The target is the C-deglycosylation enzyme beta subunit from an unclassified Novosphingobium.

Target sequence: MLPVERVIAENGLHICADGVRIDVRLPWYRSLPLSTIEIEALSIGGTPIDLTSVRFELEGKRWDFHQLAEQTDAFWFVLDQAQLLVPGQTLEPGSEHEVAVTIALYPPYIPGMRRSNSQKLTLKALEGKVQ

Starting nanobody, numbered sequentially along the chain: QVQLVESGGGSVQPGESLRLSCQASGRSISVMSMAWYRQAPGKQRELVARIFASGRTRYGDSAWGRFTISRDNTRNTVYLQMTSLNVEDTAVYYCNGRFYDFSGGIKEYYYWGRGTQVTVSS

A model of the two together, with the target as the first chain:
């Protein structure tokens, strides 16, 4: 069973041309449809991020968060990392930032259930990560 | 420091509509998960509707298809548009806010309004 408190990937803060990427893991012990995932909070350097501007990426496909509700046939497998694409962030390569995220899950086999997992890590902003 | 104040409750006849408002102060609702709950006499408090910071919505079973949650971040206000009201909708309706604070440890805070009465009777 994967530890559910491991929400943010080690070395998961990357500088991109139009912002930053944050690598995240499914904080659950089995794969779930994307329609059951909610990113409830995100901060970088202590500043809350406007989630309406953030995109979710998994296996090269991208969605705005509101589009995830319709993705009943797309699964986030427990060993796969997803990316949060955060526009408008300017970070210096090599500088360290506190990144925090809360992911809430609504497993479909237990109606009304909500499980949330949060993590806060200090991460080095990495430039030029492959892919 | 966060305060939530509900308004718009009242007495109506079955089939009528009401719009509830929740004015927040002390923190922007743009970074909060906001919700409406209700509690009828003799029943447990139940979720009616939630709007997440992302703008995504979720509804409780009793509200499905009849109620709409919305927000206006510039006015720091959340709304519940209720239509086709029936006597089973009689309850005190409470505004709720949820905020994740990462400044120290990781903390989840809940804020509650005092509620507004909705009464549906002929």
């Amino acid at each position: 069973m994967l530890p559910v408190e491991r929400v943010i990937a080690e070395n998961g803060l990357h500088i991109c041309a139009d912002g930053v990427r944050i690598d995240v893991r499914l904080p659950w012990y089995r794969s779930l449809p994307l329609s059951t995932i909610e990113i409830e909070a995100l901060s970088i350097g202590g500043t809350p991020i406007d989630l309406t501007s953030v995109r979710f990426e998994l296996e090269g496909k991208r969605w705005d968060f509101h589009q995830l509700a319709e993705q009943t046939d797309a699964f986030w497998f427990v060993l796969d990392q997803a990316q949060l694409l955060v526009p408008g962030q300017t970070l210096e390569p090599g500088s360290e930032h506190e990144v925090a995220v809360t992911i809430a899950l609504y497993p479909p086999y237990i109606p009304g259930m909500r499980r949330s997992n949060s993590q806060k890590l200090t991460l080095k902003a990495l430039e030029g990560k492959v892919q | 420091q966060v305060q939530l104040v509900e308004s718009g409750g009242g007495s109506v006849q079955p089939g009528e509509s009401l719009r509830l408002s929740c004015q927040a102060s002390g923190r922007s609702i743009s970074v909060m998960s906001m919700a409406w709950y209700r509690q009828a006499p003799g029943k447990q408090r139940e979720l009616v509707a939630r709007i997440f910071a992302s703008g995504r919505t979720r509804y409780g079973d009793s509200a499905w298809g009849r109620f709409t949650i919305s927000r206006d971040n510039t006015r720091n206000t959340v709304y519940l548009q209720m239509t086709s009201l029936n006597v089973e909708d009689t309850a005190v309706y409470y505004c709720n806010g949820r905020f994740y604070d990462f400044s120290g440890g990781i903390k989840e805070y809940y804020y509650w309004g005092r509620g507004t009465q909705v009464t549906v009777s002929s």

Every structure and every change in binding here comes from computation, not measurement.

## Variant 1

We begin in the binder's CDR3 loop, with Phe99 to Tyr and Tyr100 to Phe. The predicted effect on binding: essentially none. Position 99 makes no lasting contact either way. Phe100 gives up the hydrogen bonds to target Glu40 and Arg114, but its ring still rests on target Glu40, Ala41 and Thr102, suggesting that the ring matters more than the hydroxyl. The starting design remains the running best.

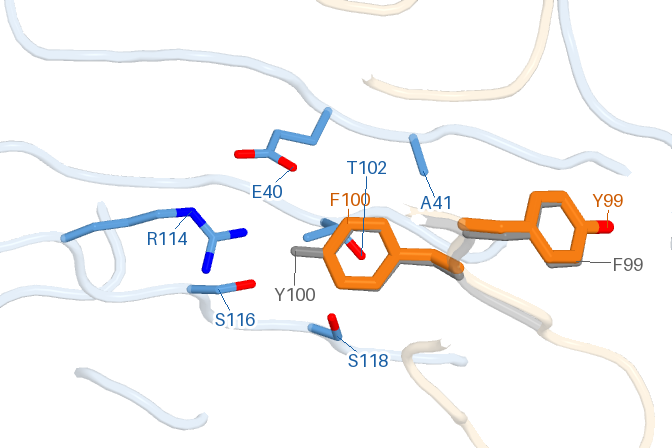
Tyr100 to Phe and Phe99 to Tyr, with old side chains gray, new ones orange, and target residues including Glu40, Thr102 and Arg114 blue. Each close-up shows one of several predicted models, with close polar atoms joined by dashes; the text goes by what most predictions agree on, which may be fewer bonds.

## Variant 2

Next come Arg98 to Lys and Phe102 to Thr, both in CDR3. All told, this variant is predicted to bind far more weakly. Arg98 normally forms a salt bridge with target Glu40, while Phe102 covers target Ala41, Ala100 and Val101. Lysine keeps the charge without arginine's broad guanidinium group, and threonine offers little nonpolar surface. Either could matter, but the variant has no reliable pose to inspect.

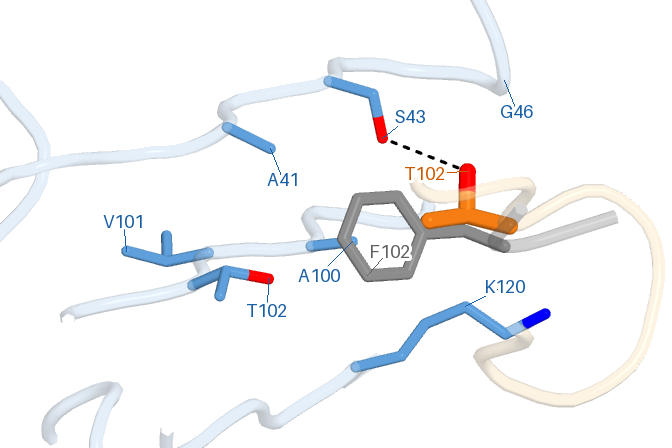
Phe102 to Thr, with target Ala41, Ala100, Val101 and Lys120.

## Variant 3

As a result of Ser54 to Arg in CDR2 and Gly105 to Arg in CDR3, much predicted affinity is lost. The small Ser54 hydrogen-bonds to target Glu38 and sits against target Phe65, while Gly105 just grazes target Lys120. Arginine may be too bulky at one or both sites, though the variant cannot be placed with confidence.

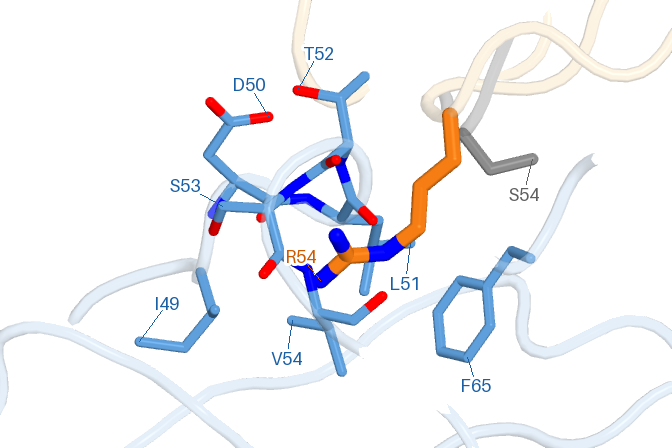
Ser54 to Arg, laid onto the earlier pose, with target Ile49, Asp50 and Phe65.

## Variant 4

Now take Val31 to Phe in CDR1 and Phe102 to Tyr in CDR3. Compared with the running best, they produce tighter predicted binding. Where valine hardly reaches target Pro48, the larger Phe31 lies across the target loop of Pro48, Ile49 and Asp50.

Tyr102 packs against target Ala41, Ser43 and Ala100, keeps the backbone hydrogen bond to target Lys120, and adds hydrogen bonds to the backbone and side chain of target Thr102. A ring with a polar tip seems suited to these partly polar strands. Either substitution could explain the gain, and we carry both forward.

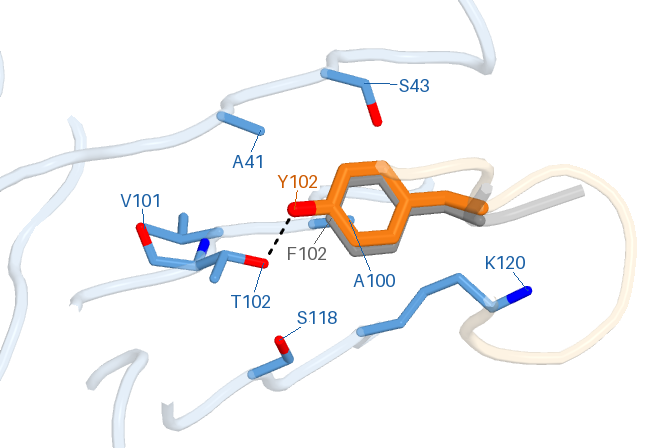
Phe102 to Tyr, with target Ala41, Ser43, Ala100 and Thr102.

## Variant 5

Here we change binder Tyr100 to Lys and Tyr102 to Val. The prediction against the target: strongly unfavorable. Both rings flanking target Ala41 disappear, along with the hydroxyls that bond to target Glu40, Arg114, Ser116 and Thr102. No dependable pose emerges, but a flexible lysine and a short valine plausibly cannot cover the same surface.

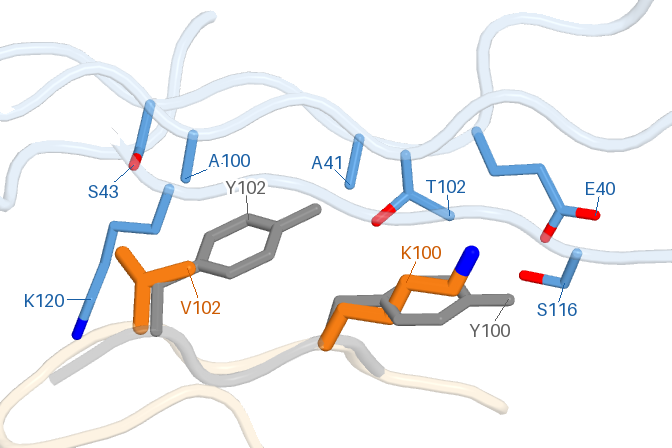
Tyr100 to Lys and Tyr102 to Val, laid onto the earlier pose, with target Glu40, Ala41 and Thr102.

## Variant 6

This variant pairs Ile29 to Val in CDR1 with Tyr100 to Phe. Overall, it is predicted to bind more strongly. Position 29 has no steady contact before or after. Phe100 keeps the packing on target Glu40, Ala41 and Thr102 while shedding hydrogen bonds to target Glu40, Arg114 and Ser116. The hydroxyl again looks dispensable, but the contacts do not explain the gain. Both substitutions join the running best.

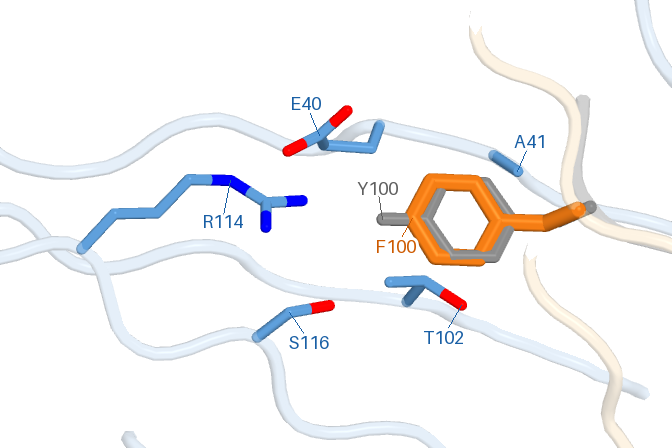
Tyr100 to Phe, with target Glu40, Ala41, Thr102, Arg114 and Ser116.

## Variant 7

With Tyr102 to Ala and Ser103 to Asp in CDR3, predicted affinity falls steeply. Ala102 retains only the backbone hydrogen bond to target Lys120, and position 103 merely brushes that lysine either way. Elsewhere, binder Phe100 gains contact with target Ser116, while binder Glu108 approaches the like-charged target Glu40. Losing the tyrosine's packing and hydrogen bonds is a likely cause, though it is not isolated.

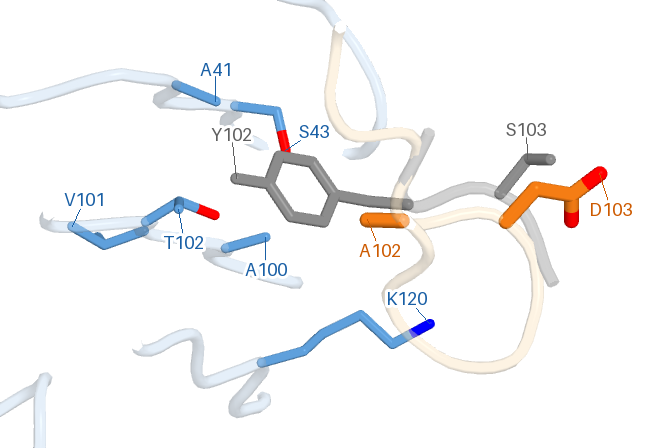
Tyr102 to Ala and Ser103 to Asp, with target Ala41, Thr102 and Lys120.

## Variant 8

Phe31 to Ile and Ile106 to Phe in the binder produce far looser modelled binding than the running best. Phe31 ordinarily leans on target Pro48 and Ile49, and Ile106, in CDR3, lies along target Ser118, Gln119 and Lys120. Both positions stay hydrophobic, so shape seems to matter, although the variant's pose is too uncertain to show where.

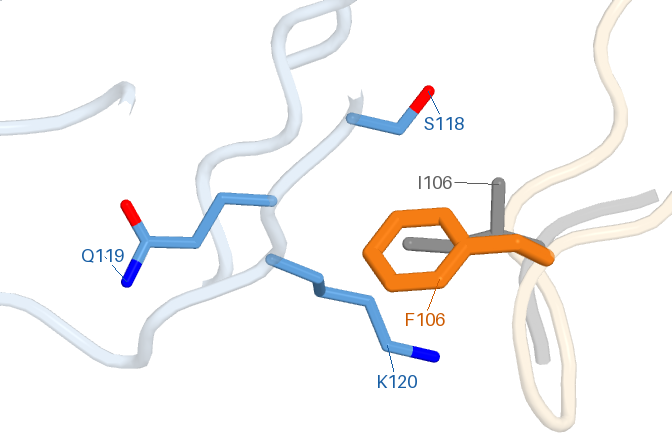
Ile106 to Phe, with target Ser118, Gln119 and Lys120.

## Variant 9

Consider Arg56 to Asn in CDR2 with Tyr102 to Gln. The computed effect on binding: unfavorable. Arg56 forms a salt bridge with target Glu38, bonds to the backbone of target Ser35 and Ile37, and touches target His66 and Ala69. The shorter, neutral asparagine manages just a hydrogen bond to Glu38 and the His66 contact.

Gln102 keeps tyrosine's packing partners and finds new hydrogen bonds to target Leu42, Ser43 and Ala100. Those bonds apparently cannot make up for losing the arginine, the ring, or both.

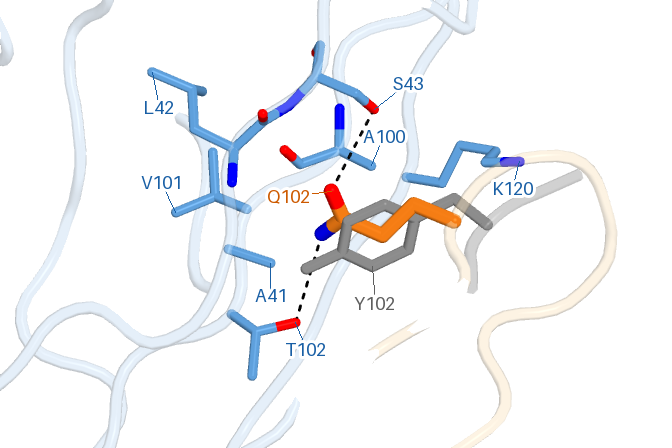
Tyr102 to Gln, with target Leu42, Ser43, Ala100 and Thr102.

## Variant 10

All told, the variant with binder Phe31 to Lys and Tyr102 to Gly is expected to bind much more weakly. One ring is withdrawn from target Pro48 and Ile49, and another from target Ala41, Ser43 and Ala100. Lysine brings charge to a nonpolar patch, and glycine has no side chain to pack. Without a trustworthy pose, both explanations remain inferences.

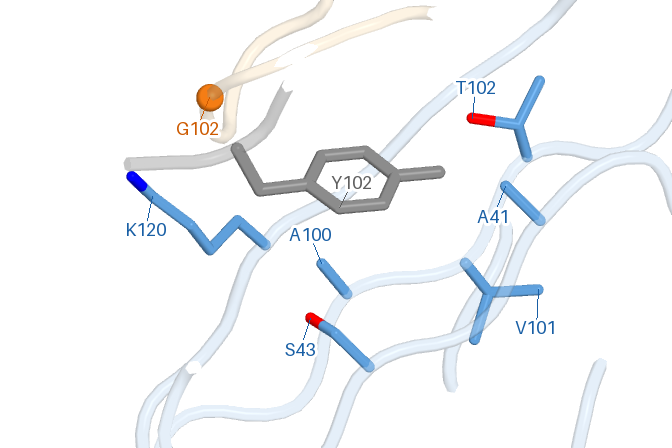
Tyr102 to Gly, laid onto the earlier pose, with target Ala41, Ser43 and Ala100.

## Variant 11

As a result of Gly104 to Asn and Gly105 to Tyr in CDR3, predicted affinity drops sharply. Both glycines only skim target Lys120. Asn104 makes a backbone hydrogen bond to it, Tyr105 finds no stable partner, and binder Glu108 moves near target Glu40. These contacts hardly explain so large a loss; perhaps the loop needs glycine's backbone freedom at one of these positions.

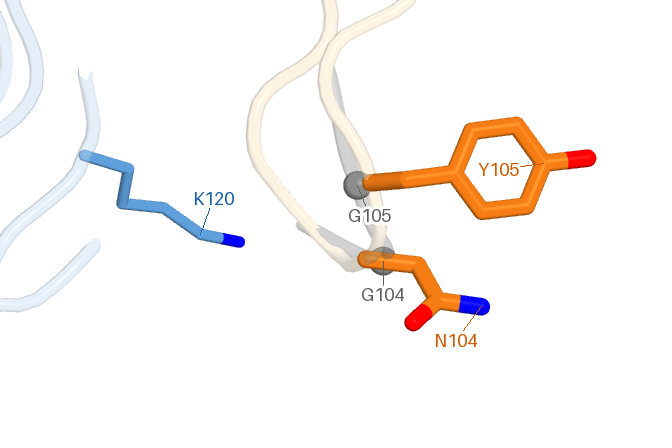
Gly104 to Asn and Gly105 to Tyr, with target Lys120.

## Variant 12

Arg58 to Ala in CDR2 and Gly104 to Ile, set against the running best, give much looser predicted binding. Alanine loses the arginine's hydrogen bond to the backbone of target Ser35 and its packing against target Tyr106. Ile104 adds bulk but scarcely meets target Lys120. Binder Phe52 also loses target Glu40, and binder Phe31 trades target Ile49 for Asp50, hinting at a wider shift in fit.

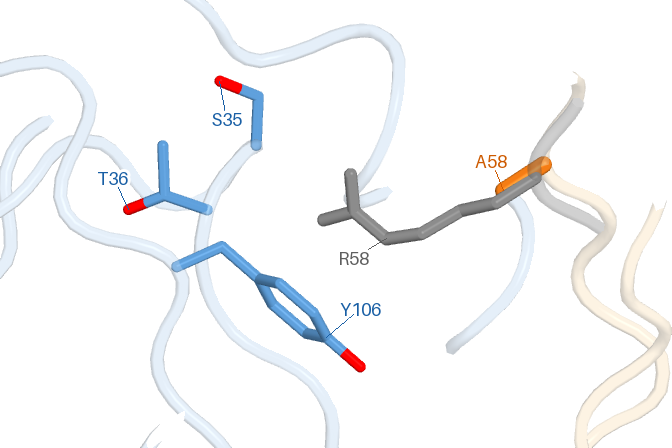
Arg58 to Ala, with target Ser35, Thr36 and Tyr106.

## Variant 13

Now we have binder Phe31 to Thr and Arg98 to Glu. The predicted verdict: highly unfavorable. Arg98 pairs with target Glu40 while lying against the positive target Arg114. Glutamate might suit Arg114, but it would turn the attraction to Glu40 into repulsion. Threonine, meanwhile, offers less surface to target Pro48 and Ile49. No convincing pose is available to check either idea.

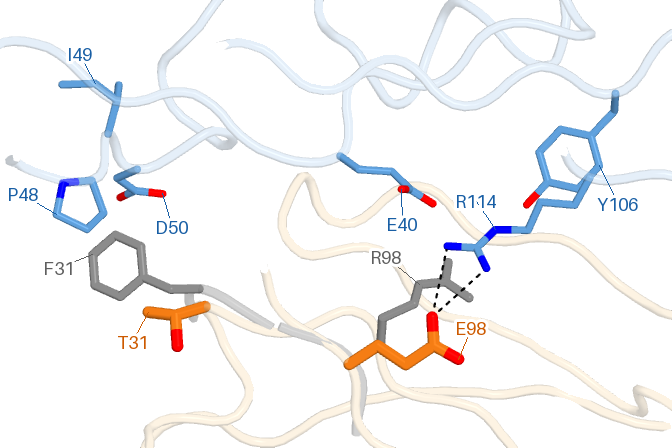
Arg98 to Glu and Phe31 to Thr, with target Glu40, Pro48, Ile49 and Arg114.

## Variant 14

Taken together, Ile106 to Val and Glu108 to Lys in CDR3 give a variant predicted to bind far more weakly. Valine shortens the side chain lying along target Ser118 to Lys120. Lysine replaces a salt bridge to target Arg114 with a like charge. The reversal is a natural suspect, but the substitutions come together and the pose is unresolved.

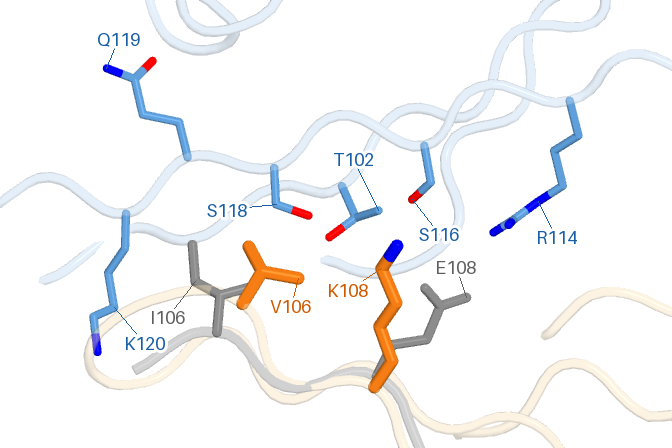
Ile106 to Val and Glu108 to Lys, laid onto the earlier pose, with target Arg114, Ser118 and Gln119.

## Variant 15

Following Phe52 to Arg in CDR2 and Tyr102 to Val, a great deal of computed affinity is lost. Phe52 rests against target Glu38 and Glu40, so arginine might seem a good match. Yet any attraction comes at the price of that ring, and valine removes Tyr102's ring and its bonds to target Thr102. With no settled pose, we cannot apportion the loss.

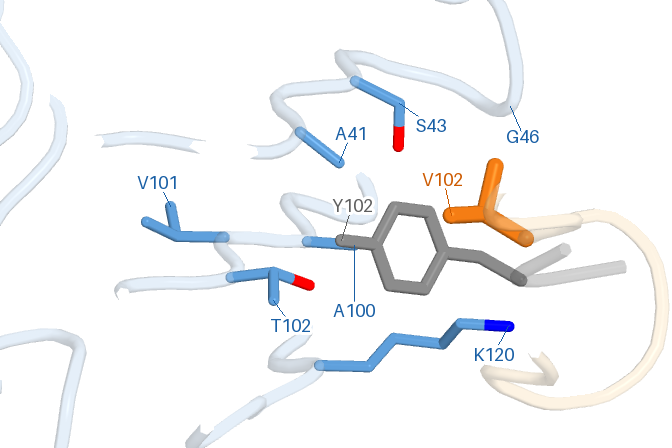
Tyr102 to Val, with target Ala41, Ser43, Ala100 and Thr102.

## Variant 16

Arg58 to Pro and Phe100 to Leu in the binder produce far looser predicted binding than the running best. Proline gives up target Ser35 and Tyr106 and may strain the binder's backbone. Leucine still meets target Ala41 and Thr102, but neither it nor binder Phe52 now packs against target Glu40. Thinner coverage at both sites plausibly contributes.

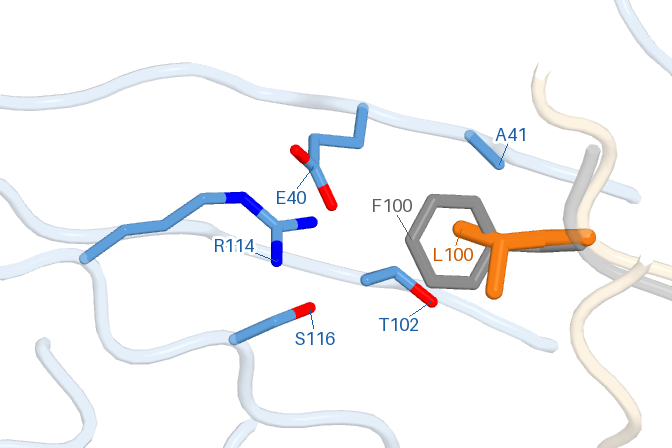
Phe100 to Leu, with target Glu40, Ala41 and Thr102.

## Variant 17

We turn to Phe99 to Tyr and Gly105 to Glu in CDR3. The predicted effect on binding: favorable. Neither new side chain holds a steady contact, and glycine's faint touch on target Lys120 goes. Elsewhere, binder Tyr110 gains a hydrogen bond to target Arg114, while binder Glu108 nears the like-charged target Glu40. The benefit may be indirect, through loop shape, but the contacts do not settle it. This becomes the running best.

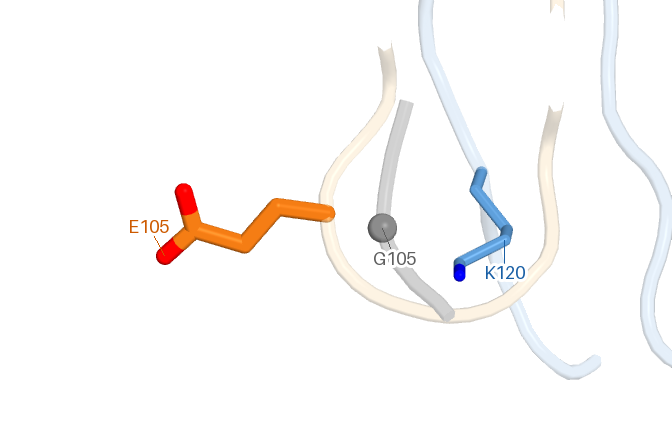
Gly105 to Glu, with target Lys120.

## Variant 18

All told, the variant with binder Arg98 to Trp and Gly104 to Glu is predicted to bind more weakly. Tryptophan still lies against target Arg114 and hydrogen-bonds to target Glu40, but the salt bridge and a hydrogen bond to target Tyr106 are gone. Glu104 preserves the backbone bond to target Lys120, and binder Phe52 picks up target Tyr106. The lost charge pair or the lost glycine may outweigh that extra packing.

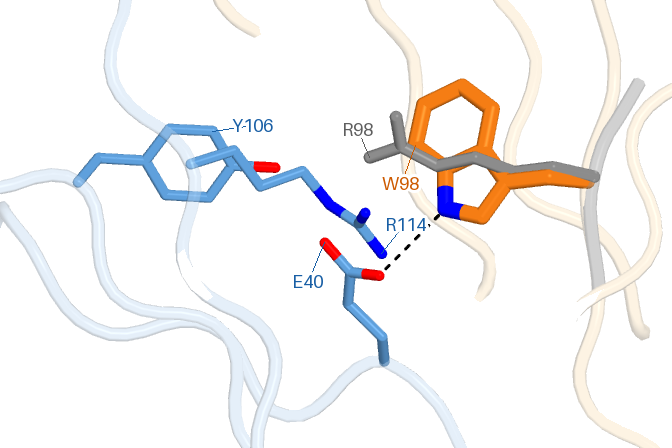
Arg98 to Trp, with target Glu40, Tyr106 and Arg114.

## What the predictions favor

The overall best is variant 17, carrying Ile29 to Val, Val31 to Phe, Phe99 to Tyr, Tyr100 to Phe, Phe102 to Tyr and Gly105 to Glu. It is predicted to bind far better than the start, with a confidently modelled interface.

Its sequence: QVQLVESGGGSVQPGESLRLSCQASGRSVSFMSMAWYRQAPGKQRELVARIFASGRTRYGDSAWGRFTISRDNTRNTVYLQMTSLNVEDTAVYYCNGRYFDYSGEIKEYYYWGRGTQVTVSS

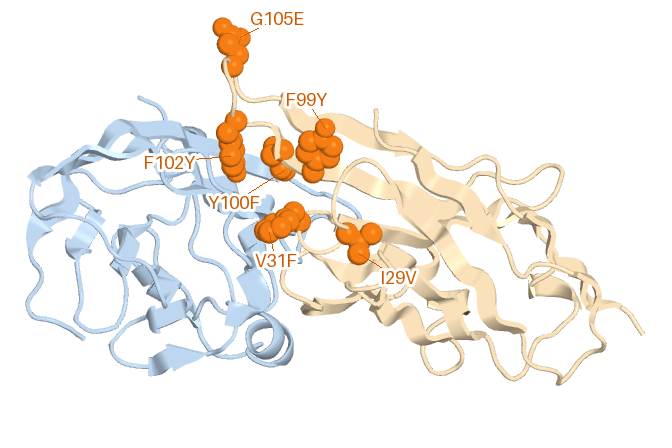
The whole final complex, with the target pale blue, the binder pale orange, and side chains that differ from the start as orange spheres.

So what does this target want? First, the predictions favor aromatic coverage: binder Phe31 on target Pro48 and Ile49, Phe52 over target Glu38 and Glu40, and Phe100 and Tyr102 around target Ala41. Position 100 can do without a hydroxyl, whereas the one at 102 finds a partner in target Thr102. Beside these rings, the branched binder Ile106 covers target Ser118 and Gln119.

Second, they favor matched polar groups. Binder Arg56 and Arg98 pair with target Glu38 and Glu40, and binder Glu108 and Tyr110 engage target Arg114. The binder's small Ser54 bonds to target Glu38, while its long Arg58 reaches target Ser35 and Tyr106.

Because the substitutions come in pairs, individual roles remain inferences. Still, the predictions argue against removing those rings or arginines, reversing the charge at binder position 98 or 108, crowding position 54, resizing Ile106, or replacing Gly104. They favor keeping that arrangement intact and tuning around it, including at binder positions such as 29, 99 and 105 that make little or no contact.